Target: Mobilization protein, from Gammaproteobacteria

Target sequence: MLISSFHERQTRNNEKIKQLLNFLKEETYSDFKTLMLLFGFRDHKSLYSLLAKTERMGLIQKHVLESRTMKISLWGITSDGWRWC

Starting binder sequence: SAFLRIIEEFLEAIDDLDELLEIIEEIRDLLERLLEEGAISEETYRRQLRAFRKLARKAIRVKREEQ

In silico complex, binder last:
């Protein structure tokens, strides 16, 4: 792996994180389906990885709404996320 | 708003009125917690809470009419 290639991938990842955070600043919380449409990813693993990484960084938080018949996950920005972007 | 659309769809799928009221309270608490944590502005909180209350009253009314 070339150093410039690593830098280019890190830059693209940071831009996706910034796009995610800017969206959540406006939308309070969003779900997986909406975020798939926002990013246009071809597979769900790409979005799942972005969300997991961003959550590990403390920039977003997950809330699960659950009824007897269904469950949805929602992601929202944290105060650290506001400062990051 | 994607948030309000998501919430509306979730609430519409709840059949039990007591459960609907419980989830509505959970969402209200979520918005309040976001404000307290600094994750949303007071302006955003007020706007979302106002819109959510309208949506919640509609969901409750629809459920009661179905009974």
């Amino acid at each position: 792996m070339l150093i410039s290639s690593f830098h280019e991938r890190q830059t693209r990842n940071n831009e996706k994180i910034k796009q995610l955070l800017n969206f959540l600043k406006e939308e309070t919380y969003s779900d997986f389906k909406t975020l798939m449409l926002l990013f246009g990813f071809r597979d769900h693993k790409s979005l799942y990885s972005l969300l997991a990484k961003t959550e590990r960084m403390g920039l977003i938080q997950k809330h699960v709404l659950e009824s007897r018949t269904m469950k949805i996950s929602l992601w929202g920005i944290t105060s650290d996320g506001w400062r990051w972007c | 708003s994607a948030f309000l659309r998501i919430i509306e769809e979730f609430l519409e799928a709840i059949d039990d009125l007591d459960e609907l009221l419980e989830i509505i309270e959970e969402i209200r608490d979520l918005l309040e917690r976001l404000l307290e944590e600094g994750a949303i502005s007071e302006e955003t909180y007020r706007r979302q809470l106002r819109a959510f209350r309208k949506l919640a009253r509609k969901a409750i009314r629809v459920k009661r009419e179905e009974q």

No binding was measured here; every structure and every effect described is the output of a structure prediction model.

## Mutant 1: E19->D

Adding E19->D to the binder should make binding weaker than with the incumbent, here the starting design. E19 sits on the binder's second helix, against S67 and R68 in a target loop, and its side chain hydrogen-bonds to the backbone of R68. D19 keeps the negative charge and gains a salt bridge with R68, but the backbone hydrogen bond is gone. Binder residues F10, I14 and E26 each lose a contact as well. The shorter acid probably cannot serve this loop as fully. E19 stays.

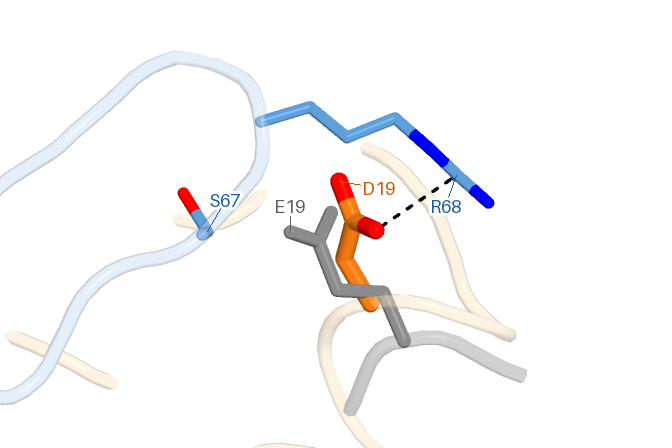
Close-up of E19->D with the target's S67 and R68; the old side chain is gray, the new one orange and the target's residues blue. These views use one predicted model apiece and draw its polar contacts as dashes; the discussion ignores those that don't recur across predictions.

## Mutant 2: A39->K

With A39->K, the binder may well bind the target less avidly. A39 lies in the loop after the second helix, where it rests on the target's T78 and its backbone hydrogen-bonds to W82. K39 gives up both contacts and hydrogen-bonds to the target's Q61 instead, while the binder's E37 loses its own hydrogen bond to Q61. The new bond therefore seems to replace an old one rather than add to it, and a long, charged chain is probably a poor substitute for a small one beside T78. The incumbent keeps A39.

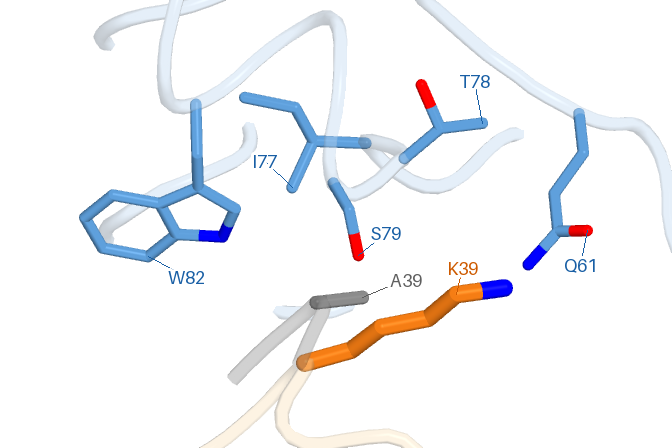
Close-up of A39->K with the target's Q61, I77, T78, S79 and W82.

## Mutant 3: E26->D

The complex formed by the target and the binder bearing E26->D is likely much looser than with the incumbent. E26, on the second helix, hydrogen-bonds to H63 and lies against H63 and L65, both on a target strand. D26 has the same charge but keeps no steady contact with the target. The only gain is a contact between the binder's I6 and the target's L74. The likeliest reason is reach: aspartate is one carbon shorter than glutamate. E26 is retained.

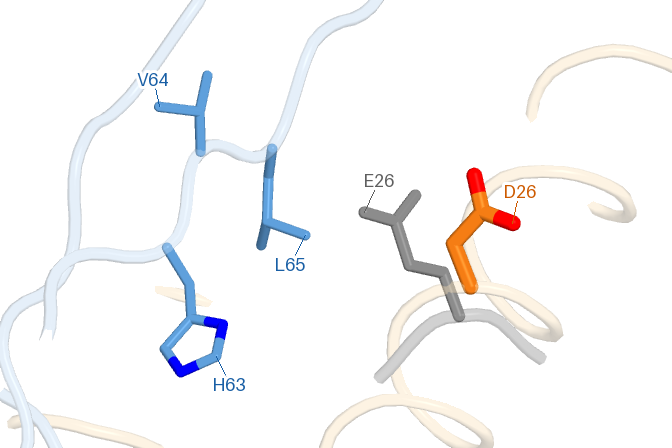
Close-up of E26->D with the target's H63, V64 and L65.

## Mutant 4: E43->R

In silico, the E43->R variant's affinity is on par with the incumbent. Position 43 is on the third helix, and neither the original glutamate nor the arginine holds a steady contact with the target. The mutation reverses a charge, but with no target residue close by, that reversal presumably has little to act on. The incumbent is unchanged.

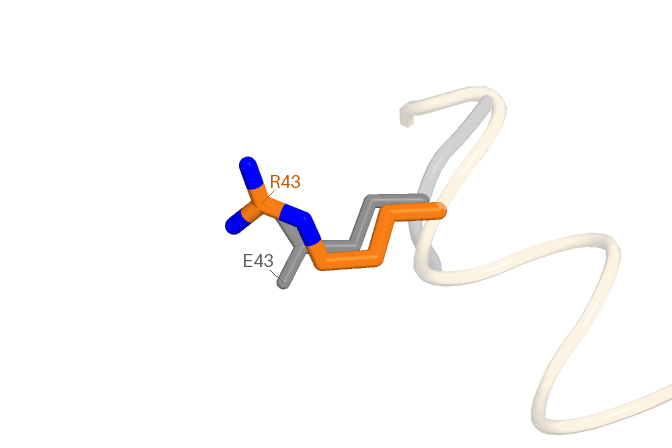
Close-up of E43->R, with no target residue near enough to be drawn.

## Mutant 5: F3->V

Against the target, the F3->V variant performs far worse than the incumbent, by prediction. F3 is near the start of the first helix and covers T28 and Y29 in a target loop. V3 still meets Y29 but no longer T28. Binder residues I7, L31 and Q48 pick up contacts with this loop, yet E26 loses its hydrogen bond to H63 and its packing against H63 and L65. Valine is hydrophobic too, but much smaller and without a ring, so it probably covers the loop poorly. F3 stays.

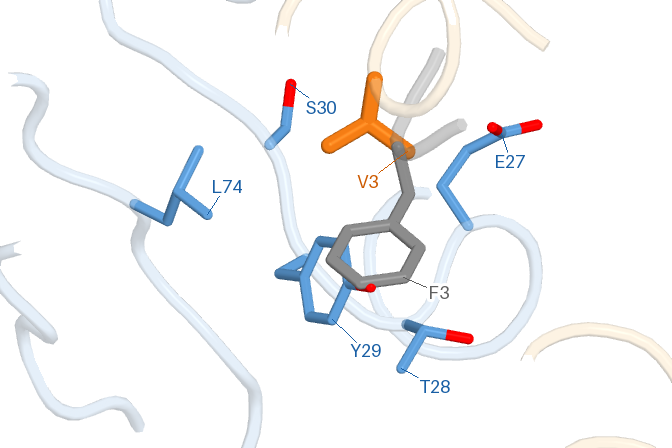
Close-up of F3->V with the target's E27, T28, Y29, S30 and L74.

## Mutant 6: F3->Y

Model output for F3->Y: strongly impaired binding to the target. Y3 still lies against the target's T28 and Y29, so the contacts at position 3 do not explain the drop. The losses are elsewhere in the binder: the backbone hydrogen bond from A2 to E27, the contact of I6 with S30, and the hydrogen bond from E26 to H63. Tyrosine differs from phenylalanine by one hydroxyl, and that added polarity may be unwelcome here. The incumbent keeps F3.

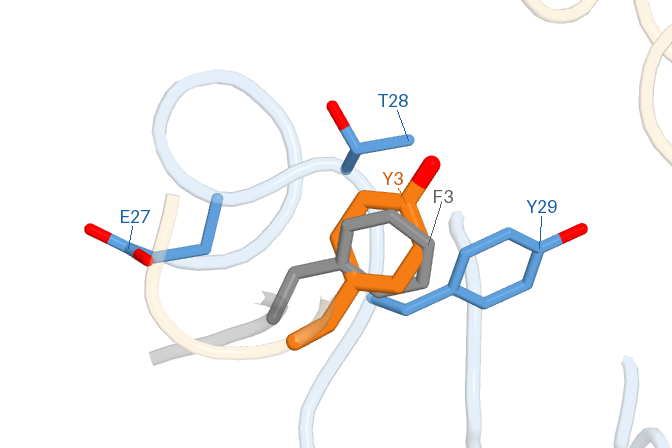
Close-up of F3->Y with the target's E27, T28 and Y29.

## Mutant 7: E19->R

Adding E19->R to the binder should make binding much weaker. Where E19 meets S67 and R68 and hydrogen-bonds to the backbone of R68, R19 keeps only S67 and hydrogen-bonds to the backbone of E66 instead. The binder's F3, I14 and E26 each lose a contact, while Q48 gains one with T28. A positive side chain near the target's own R68 probably meets repulsion where the glutamate met attraction. E19 remains.

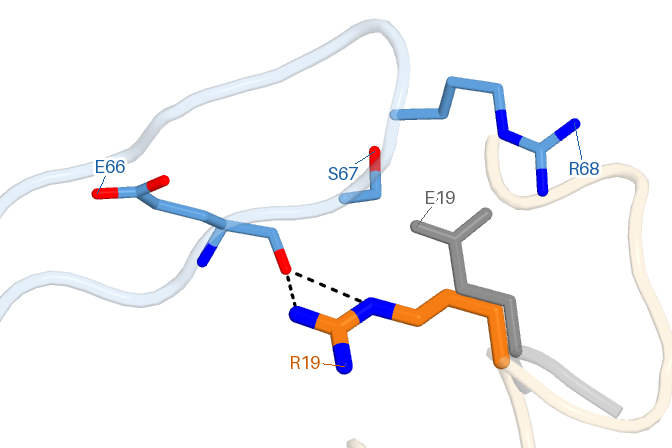
Close-up of E19->R with the target's E66, S67 and R68.

## Mutant 8: I23->L

With I23->L, the binder may well bind the target less avidly. I23 is on the second helix and only grazes the target's E66; L23 grazes E66 and S67. The one recorded loss is the contact between the binder's I14 and S67. Leucine and isoleucine are equal in size and similarly hydrophobic, and these small shifts do not really account for the result. I23 is kept.

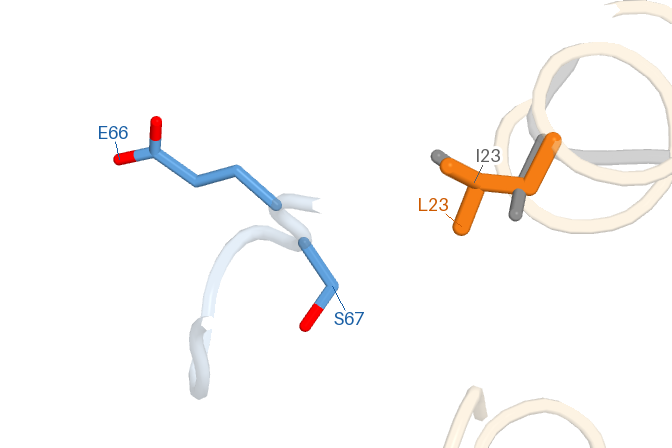
Close-up of I23->L with the target's E66 and S67.

## Mutant 9: L30->R

The complex formed by the target and the binder bearing L30->R is likely looser than with the incumbent. L30, on the second helix, rests on the target's Y29 and H63. R30 stays on H63 and adds a hydrogen bond to it, but leaves Y29. Meanwhile the binder's E26 loses both its hydrogen bond to H63 and its packing there. One polar contact thus appears to displace another, and a charged side chain is probably a poor match for a spot that leucine fills with hydrophobic surface. L30 stays.

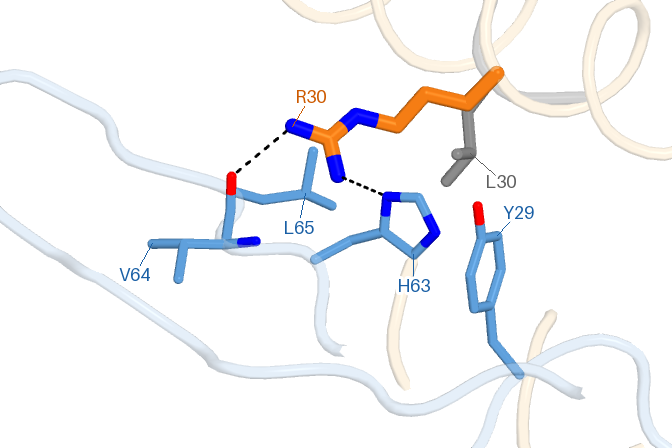
Close-up of L30->R with the target's Y29, H63, V64 and L65.

## Mutant 10: A2->Y

In silico, the A2->Y variant's affinity improves over the incumbent. At the start of the first helix, A2 offers the target only a backbone hydrogen bond to E27. Y2 keeps that bond and spreads its side chain over F23, E27, T34 and L38, all on target helices. Nearby, F3 trades its contact with T28 for one with E27, and Q48 gains contacts with E27 and T28, though A39 loses its backbone hydrogen bond to W82. The larger, mostly hydrophobic side chain probably covers surface that alanine leaves bare. This mutant becomes the incumbent.

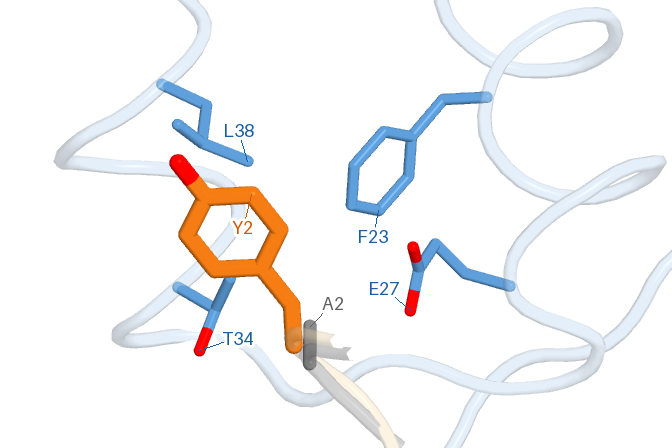
Close-up of A2->Y with the target's F23, E27, T34 and L38.

## Mutant 11: F3->L

Against the target, the F3->L variant performs worse than the incumbent, by prediction. With Y2 in place, F3 packs on E27 and Y29, and its backbone hydrogen-bonds to E27. L3 keeps the backbone bond and Y29 but loses the packing on E27. The binder's L31, L34 and I40 all lose contact with T28, while A39 regains its bond to W82. Leucine is hydrophobic but has no aromatic ring, which may be what this loop misses. F3 stays.

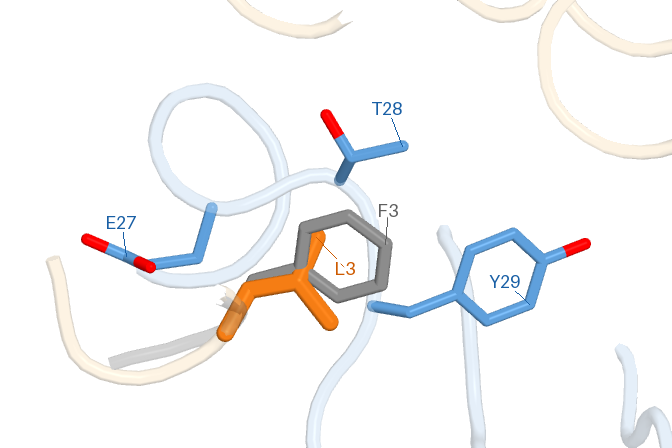
Close-up of F3->L with the target's E27, T28 and Y29.

## Mutant 12: L31->A

Model output for L31->A: impaired binding to the target. L31, on the second helix, packs against the target's T28; A31 has no steady contact with the target. F3 gains a contact with T28, but I40 loses one, and Q48 loses both its packing there and its hydrogen bond to the backbone of E27. Cutting the side chain down to a methyl group probably leaves T28 less well covered. The incumbent keeps L31.

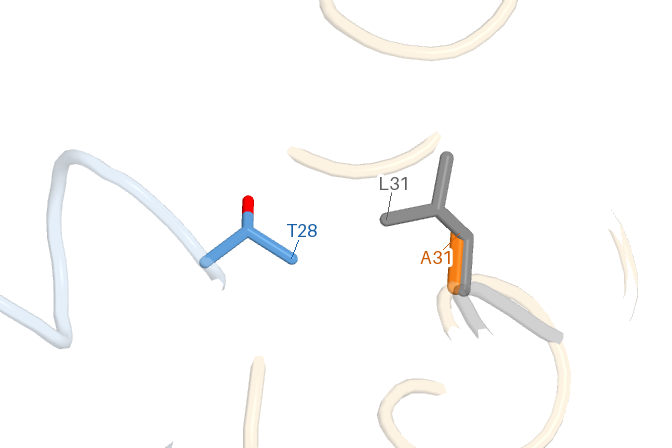
Close-up of L31->A with the target's T28.

## Mutant 13: Y2->I

Adding Y2->I to the binder should make binding no different. I2 keeps the backbone hydrogen bond to E27 and the packing on F23, E27 and T34, giving up only L38. Elsewhere the changes are mixed: S1 loses its hydrogen bond to E27 and L31 its contact with T28, while A39 regains its bond to W82. Hydrophobic bulk may therefore matter more at position 2 than an aromatic ring. The incumbent keeps Y2.

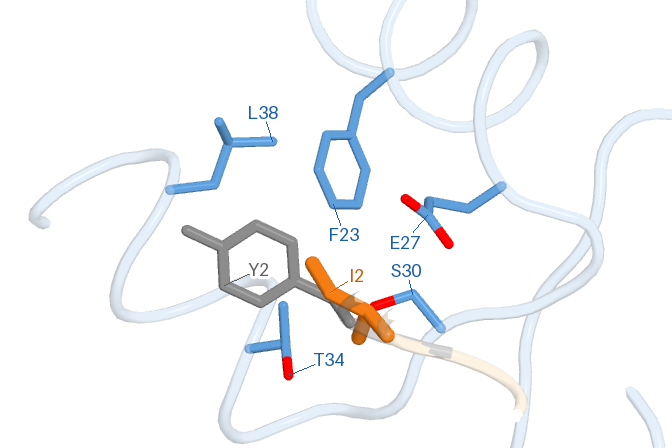
Close-up of Y2->I with the target's F23, E27, S30, T34 and L38.

## Mutant 14: F3->W

With F3->W, the binder may well bind the target far less avidly. W3 packs on T28 and Y29 but not on E27, and a side-chain hydrogen bond to the backbone of E27 replaces the one made by F3's own backbone. Other binder residues lose contacts: Y2 with L38, I6 with S30, and E26 its hydrogen bond to H63. Tryptophan is aromatic but larger, and the extra bulk may disturb its neighbors. F3 is retained.

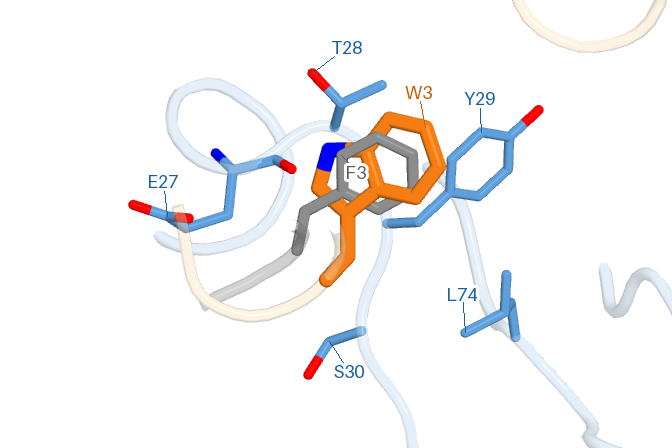
Close-up of F3->W with the target's E27, T28, Y29, S30 and L74.

## Mutant 15: L34->F

The complex formed by the target and the binder bearing L34->F is likely much looser than with the incumbent. L34, on the second helix, packs on T28 and Y29. F34 keeps both and adds G76 and I77, so its own contacts do not explain the drop. Around it, F3 leaves E27, L31 leaves T28 and A39 leaves T78, although D16 gains a salt bridge with R68. The bulkier ring may fit only at its neighbors' expense. L34 stays.

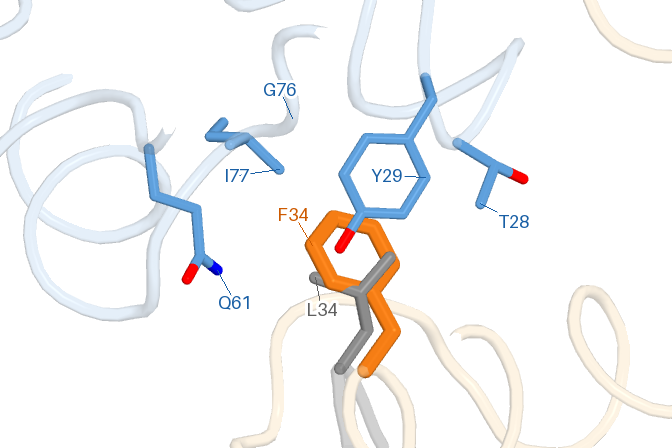
Close-up of L34->F with the target's T28, Y29, Q61, G76 and I77.

## Mutant 16: L30->M

In silico, the L30->M variant's affinity improves over the incumbent. M30 keeps L30's packing on Y29 and H63, adds L65, and gains a backbone hydrogen bond to Y29. The binder's F10 also reaches K71, while F3 loses its packing on E27. Methionine is hydrophobic like leucine but longer and unbranched, which may help it span more of this surface. The mutation is carried forward alongside Y2, and this mutant is the new incumbent.

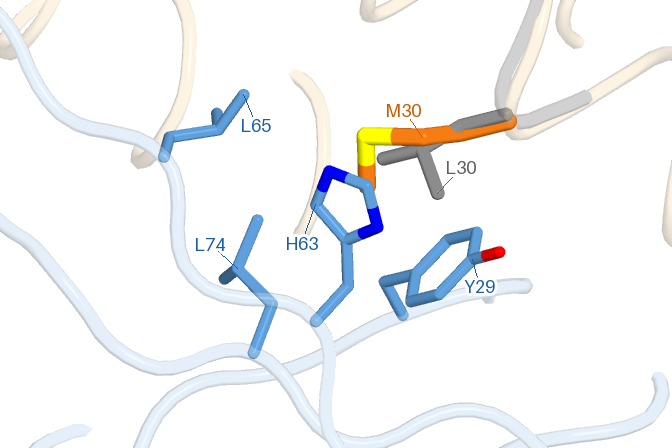
Close-up of L30->M with the target's Y29, H63, L65 and L74.

## Mutant 17: A13->R

Against the target, the A13->R variant performs on par with the incumbent, by prediction. A13, on the first helix, packs on M70 in a target loop, and R13 does the same. The only other recorded change is that I14 loses its contact with S67. The arginine's extra length and charge appear to bring no new partner, which fits the flat result. A13 stays.

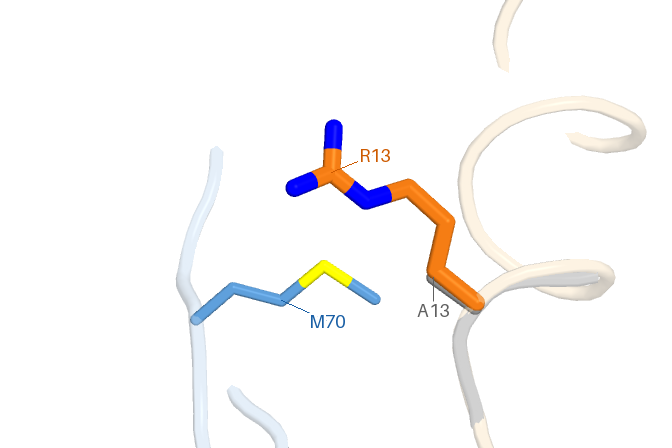
Close-up of A13->R with the target's M70.

## Final design

The overall best is the incumbent from mutant 16, which carries A2->Y and L30->M. It is predicted to bind far better than the starting design.

Final binder sequence: SYFLRIIEEFLEAIDDLDELLEIIEEIRDMLERLLEEGAISEETYRRQLRAFRKLARKAIRVKREEQ

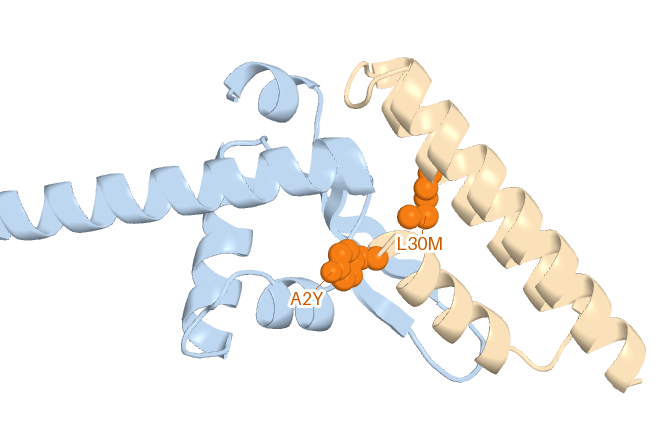
The whole final complex, with the target pale blue, the binder pale orange and the side chains that differ from the start as orange spheres.

## What this target wants from a binder

The predictions favor a hydrophobic first helix set against the target's E27 to Y29 stretch. Position 3 is the most exacting: phenylalanine is preferred over valine, leucine, tyrosine and tryptophan, so neither hydrophobicity nor an aromatic ring is enough alone. Position 2 wants a sizeable side chain over F23, E27 and T34; tyrosine improves on alanine, and isoleucine does about as well as tyrosine.

On the second helix, position 30 favors a hydrophobic side chain facing Y29 and H63, with methionine ahead of leucine and arginine a poor choice. Leucine is preferred at 31 over alanine and at 34 over phenylalanine, so both too little and too much bulk near T28 look costly. Isoleucine is favored over leucine at 23, for reasons the contacts leave unclear.

Two acidic positions need glutamate's full length: E26 for H63, and E19 for the loop at S67 and R68. Aspartate is predicted to be worse at both, and a positive charge at 19 much worse. Position 39 favors small alanine over lysine beside T78. Positions 13 and 43 tolerate arginine without predicted gain or loss, which leaves them freer for other design needs.

The broader caution is that a new contact is not a gain in itself. Several mutants gain a bond or more packing and are still predicted to be weaker, often as neighboring residues lose their hold.